# An antibody Fv on the helices of a GTP-binding protein

The starting design was an antibody Fv whose loops lay across a largely helical patch of a GTP-binding protein. Its structures, and every verdict on binding below, are computed predictions that no experiment has checked.

Target: MPANLPPQYFEAEKTCRLAKRPEEKIAALEEMLAIMPKHKGTDHLRAELRGRIAKLTQLATKKSGVHRASMAIEKEGAAQ

Starting Fv: VH: QVQLVQSGAEVKKPGSSVKVSCKASGYTITNSVMNWVRQAPGQGLEWMGRVNGYYGDTDYAEKFKKRVTITADKSTSTAYMELSSLRSEDTAVYYCARLSSPRGGLDYWGQGTLVTVSS VL: EIVLTQSPDFQSVTPKEKVTITCSANSATVLMYWYQQKPDQSPKLWVHGASRLASGVPSRFSGSGSGTDFTLTINSLEAEDAATYYCHHRTAEGETFGGGTKVEIK

This is the structural model for those sequences.
């Protein structure tokens, strides 16, 4: 667990887990990222959260049938 | 209960700076992200930046990055936006706006502060 | 960076008629927020999560969309709905607003 995170981080994390709709999960993940401090010690966790957002966005915007999502999959520049 | 009250209107000369305050009540300012958005007369909303009330980390729009400083003071429950090197095109109403948790969006807005930059 | 393009810039609509406002993003997203702003007032959060109405918003409003195309609809325009509407997108890196759509009563 990273250094002391405020209660709002854990409330957003719970909201993400309990939410059924992708946009609600993504909003909670964006809040977690906004609350999390931006330094080398959090780079990995922030990259993980961004990866989860990207995956959920891709799934939520996927159409059935022949339509393909644009290949906008970026290498997330996590601290690796 | 949540209320954001901003400082009063200001008239500034080109080249000077302005610092607008936003006093938060009805919630703990360290519990949220505060955004600053401006609106030039007759024009749309333009995001300037935001500050994390707990850690003080900021994100700025590229357009303003070199001229804007956004801060939050926990002890007074007040956020600030300072814009330097003012130009006439900086004439606008400046708003503070709170990020809603957990649904996102800017759920409470200050009343706006008119900053007029005239030579 | 995400760019939001709203259309139309302006529409004048007969009372009780349907209003449709569009917001197009230059890359795929699911987070879209809408605001209503009347003259000399601060914006008000109107829709969050693309489709959920904020508290107090009349049920004649609806929001929809995902990916790049989002809409705000007023199914039967009332006089008090005359305002400017803005779409808004938020990420961990920053925020973006659309250019706005002004709706007037014809």

Numbering runs sequentially along each chain. VH CDR-H2 held the target around N4, P6 and A34 through K38, while CDR-H3 reached target T15 and E31. VL lay along the helix bearing target E23, I26, A27 and E30, with salt bridges to target E24 and R50. Each step made one substitution in the parent sequence, the best design up to that point.

## Around the rim

The first step was VL R52→Y. This CDR-L2 arginine formed a salt bridge with target E24 and leaned against target R21, despite their shared positive charge. Predicted affinity stayed about level. The tyrosine hydrogen-bonded to R21 and touched target E23, which may have offset the lost salt bridge.

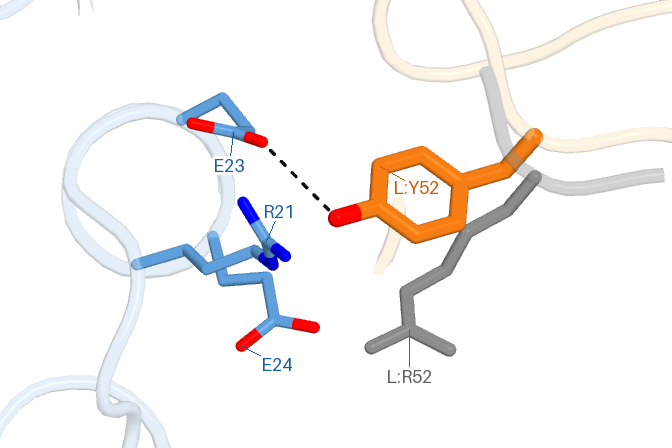
VL R52→Y beside target R21, E23 and E24, with the old side chain gray, the new one orange and target residues blue. Each close-up shows one of several predicted models, with close polar atoms joined by dashes; the text goes by what most predictions agree on, which may be fewer bonds.

VH V33→L lengthened a CDR-H1 side chain that rested on target A34. The design ranked about the same. Leucine only grazed A34, so the extra carbon apparently found nothing to fill.

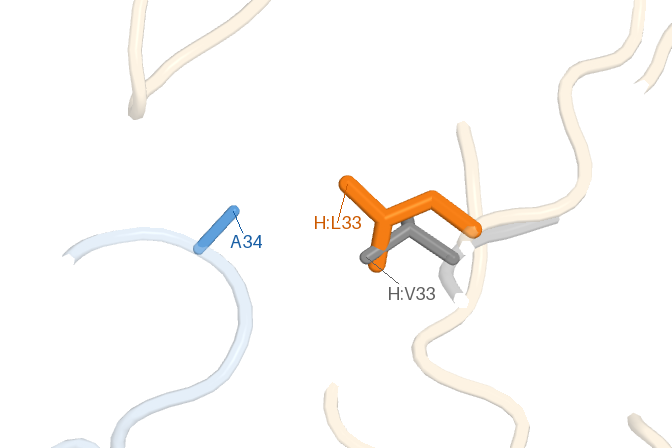
VH V33→L next to target A34.

In CDR-L3, VL T91→N replaced a threonine that just brushed target E30. This was predicted to leave binding much as it was. Asparagine stayed equally peripheral, and although VL E93 lost its salt bridge to target R50, the ranking barely registered it.

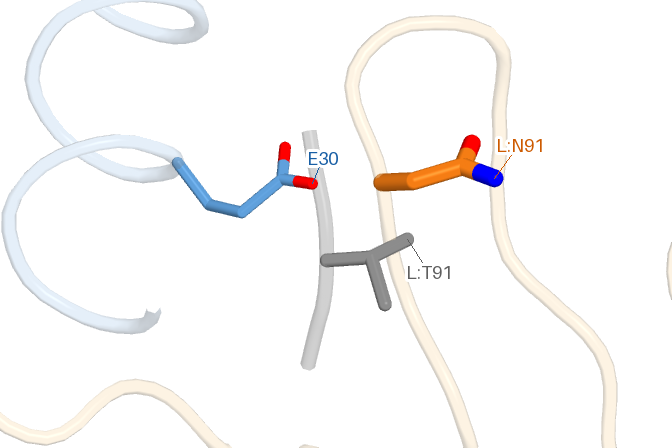
VL T91→N next to target E30.

VH N31→Q extended an amide lying against target Q8. It was expected neither to help nor to hurt. Glutamine kept that contact, and VH Y54 gained a hydrogen bond to the backbone of target N4 without evident benefit.

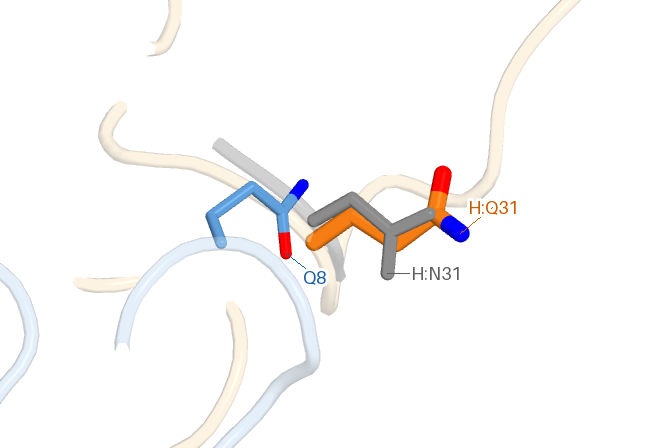
VH N31→Q with target Q8.

VL A28→P altered a CDR-L1 residue at the fringe of target T57 and T61. Again the ranking hardly moved. Proline made the same faint contacts, suggesting that the loop tolerated its rigidity but gained little. The starting design was still the parent sequence.

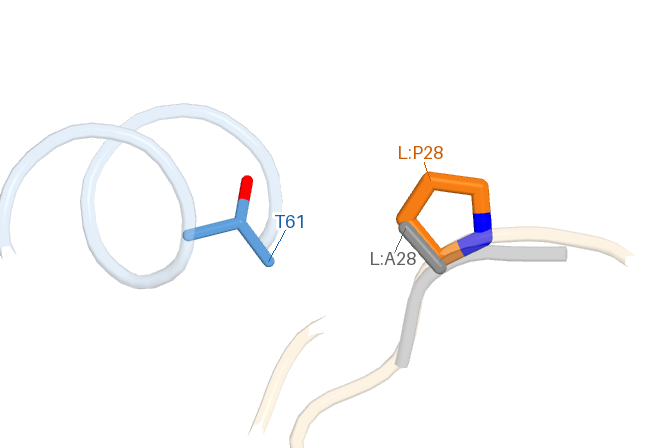
VL A28→P near target T61.

## CDR-H1 and CDR-L1

VH S32→V changed a serine with no consistent target contact. Predicted affinity rose, and the substitution entered the parent sequence. Valine had no consistent contact at this stage either, so the contacts do not explain the gain. Its branched, nonpolar side chain may have steadied CDR-H1.

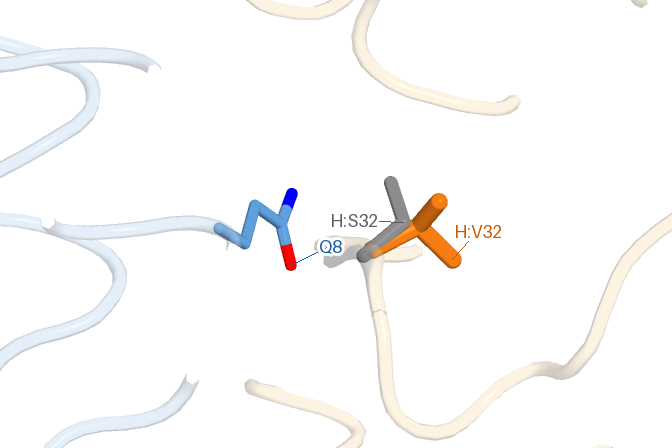
VH S32→V near target Q8.

VL Y33→V removed an aromatic ring that only skimmed target A27. The substitution was predicted to impair binding, and the complex could no longer be modelled with confidence. With no reliable contacts to inspect, one can only guess that the ring supported the neighboring loops.

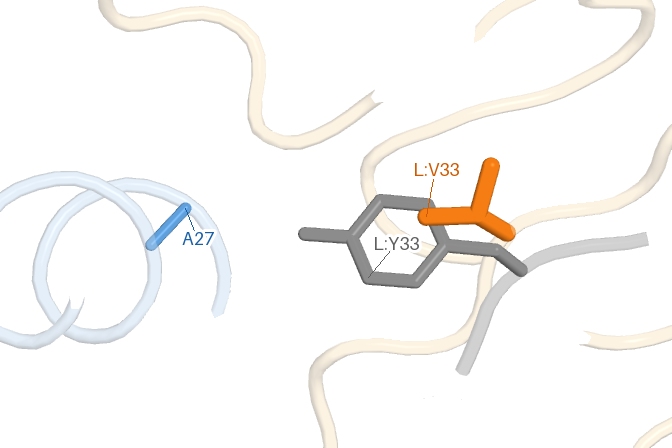
VL Y33→V beside target A27.

## CDR-H3

VH S101→L exchanged a serine hydrogen-bonded to target E31 for a larger, nonpolar residue. The design ranked higher and became the parent sequence. Leucine nestled among target A12, T15, A27, A28 and E31. Around it, VH V32 now met target Q8, VH L99 met target E31, and VH P102 met target E24. Small alanines leave room on a helical surface, and covering them was probably worth more than the hydrogen bond.

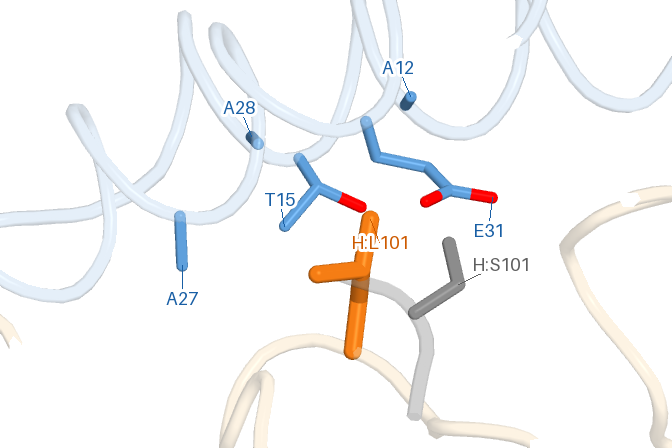
VH S101→L among target A12, T15, A27, A28 and E31, with the old binder laid onto the new pose.

Next door, VH P102→Y replaced the proline now resting on target E24. Predicted affinity fell sharply. The Fv settled differently, with the tyrosine only glancing off target E11 and E31, and the new VH V32 and L99 contacts disappeared. Losing proline's backbone constraint while adding bulk probably disturbed the loop.

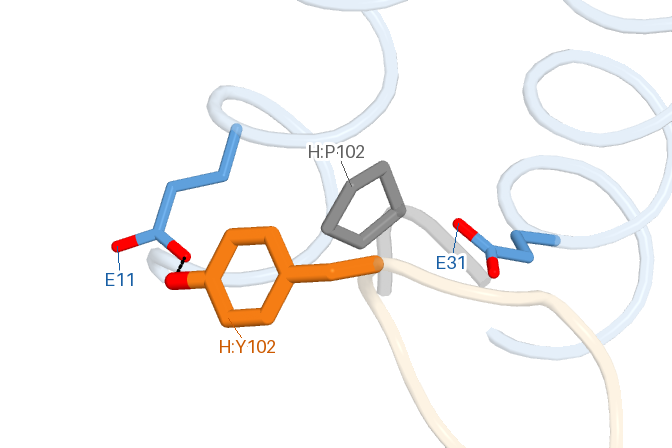
VH P102→Y near target E11 and E31, with the old binder laid onto the new pose.

VH G104→Y added a large ring where glycine had lightly touched target A27. This design ranked far lower. The Fv moved on the target, the tyrosine found no lasting partner, and VH L101 lost target A12, T15 and A27. There may have been no room for the ring.

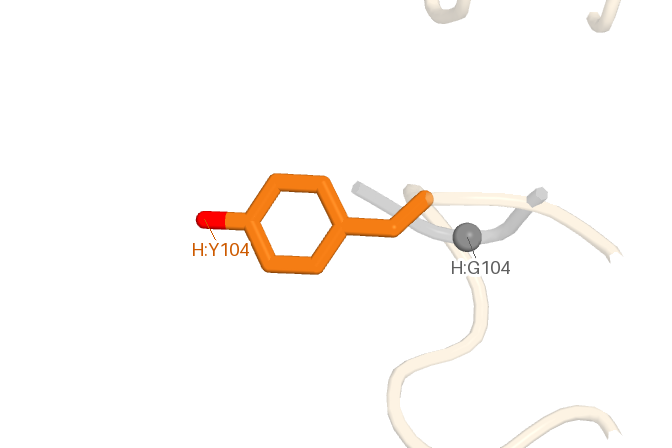
VH G104→Y, with the old binder laid onto the new pose and no target residue close enough to draw.

VH G104→P tried a compact, rigid residue in place of the same glycine by target A27. It was expected to hurt, though less than tyrosine. Proline did not engage the target, and the contacts of VH V32 with target Q8, VH N52 with target I35 and VH L99 with target E31 were lost. Both results suggest that the loop needed glycine's small size or backbone freedom.

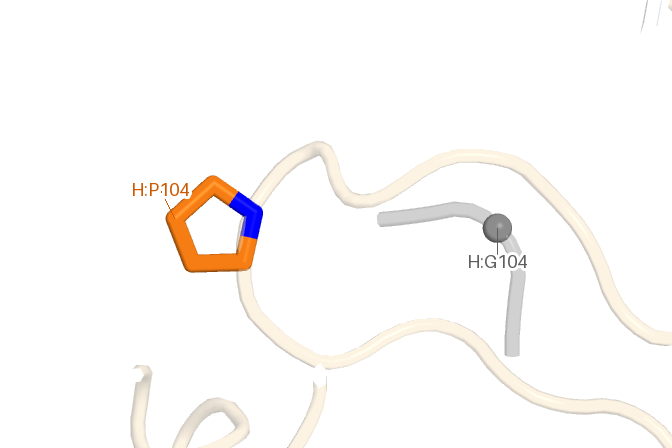
VH G104→P, with the old binder laid onto the new pose and no target residue near enough to show.

VH P102→V returned to the proline against target E24 with a side chain of similar size. Predicted affinity fell, less steeply than with tyrosine. Valine held no regular target contact, the VH V32 and L99 contacts went again, and VH L101 exchanged target A12 for Q8. Bulk alone therefore seems an incomplete explanation, and proline's ring probably shaped the loop. None of these changes at 102 or 104 was kept.

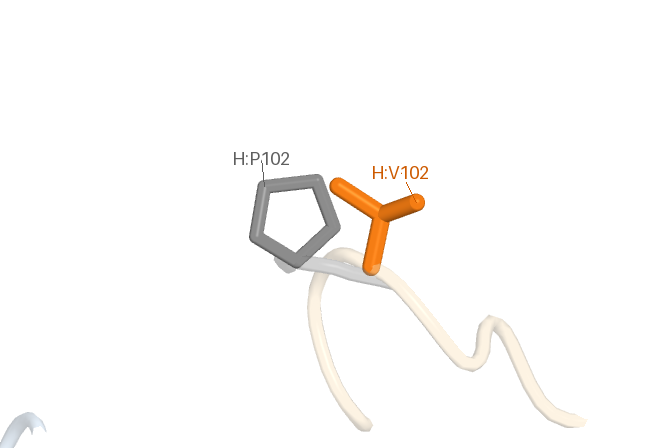
VH P102→V, with the old binder laid onto the new pose and no target residue within drawing range.

## CDR-L2 and CDR-L3

VL R52→K kept the positive charge of an arginine that, in the current parent sequence, lay against target R21 without its earlier salt bridge. The design ranked far worse. Lysine made no persistent target contact. Since tyrosine had been tolerated in the starting design, a broad, flat group able to meet R21 may matter more here than charge.

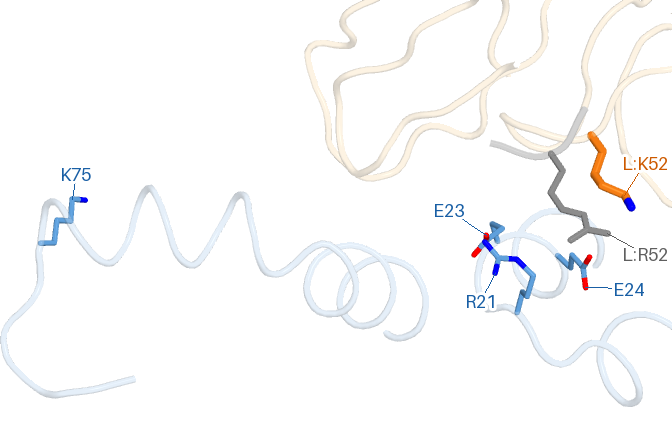
VL R52→K with target R21, E23, E24 and K75.

VL A92→N enlarged a residue that touched target L33 and hydrogen-bonded through its backbone to target E30. The change was predicted to impair binding. Asparagine kept both interactions and reached target R50, but VH L101 lost target T15, A27 and A28. A local gain seems to have cost better packing elsewhere, and alanine stayed.

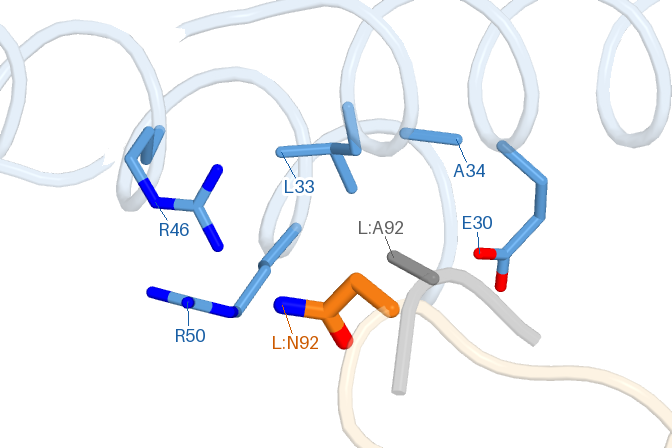
VL A92→N among target E30, L33, A34, R46 and R50.

## The base of CDR-H3 and CDR-H2

VH L99→I rearranged the branching of a side chain lying against target E31. Predicted affinity rose, and isoleucine joined the parent sequence. It kept the E31 contact, while VL V30 gained one with target T57. Branching nearer the backbone may have adjusted how the Fv sat, though the contacts give only a hint.

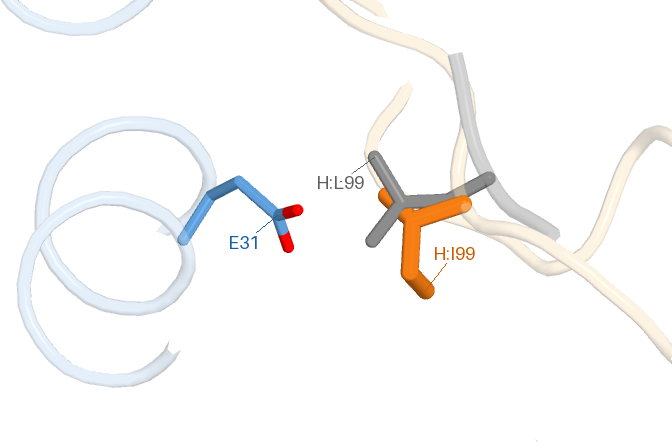
VH L99→I against target E31.

VH D57→E lengthened an acidic residue hydrogen-bonded to the backbone of target K38. The design ranked about level and was not carried forward. Glutamate preserved the bond and also touched target P37, so either length appeared workable.

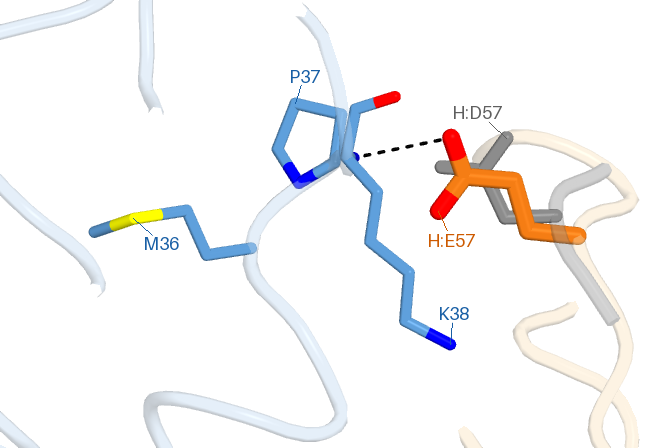
VH D57→E beside target M36, P37 and K38.

## The whole interface

The best design carried VH S32→V/L99→I/S101→L. It ranked far higher than the start, although its predicted interface was only moderately confident.

Final Fv: VH: QVQLVQSGAEVKKPGSSVKVSCKASGYTITNVVMNWVRQAPGQGLEWMGRVNGYYGDTDYAEKFKKRVTITADKSTSTAYMELSSLRSEDTAVYYCARISLPRGGLDYWGQGTLVTVSS VL: EIVLTQSPDFQSVTPKEKVTITCSANSATVLMYWYQQKPDQSPKLWVHGASRLASGVPSRFSGSGSGTDFTLTINSLEAEDAATYYCHHRTAEGETFGGGTKVEIK

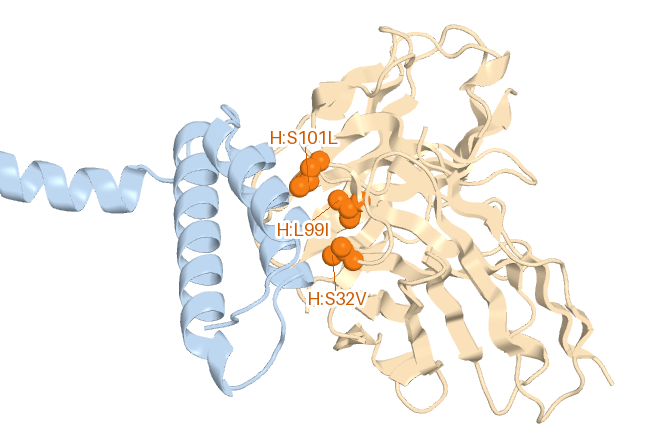
The final complex, with the target pale blue, the binder pale orange and side chains that differ from the start as orange spheres.

The predictions favor a nonpolar side chain such as leucine at VH 101, covering target A12, T15, A27 and A28. They also favor isoleucine at VH 99 against target E31, and valine at VH 32, which ended up touching target Q8 and I35. Proline at VH 102 and glycine at VH 104 appear to hold this arrangement in place.

On either side, VH N52, Y55 and D57 hydrogen-bonded to the target backbone, and VL V30 and L31 covered target E23 and I26. Salt bridges joined VH D59 to target K38, VL R90 to target E31 and VL E93 to target R50. Most of these residues were never varied, so their individual worth is unknown.

In VL, the models prefer tyrosine at 33, a small residue at 92, and arginine or possibly tyrosine at 52, facing target R21. They argue against lysine at VL 52, against replacing the CDR-H3 proline or glycine, and against added contacts that draw VH L101 off its alanine-rich patch.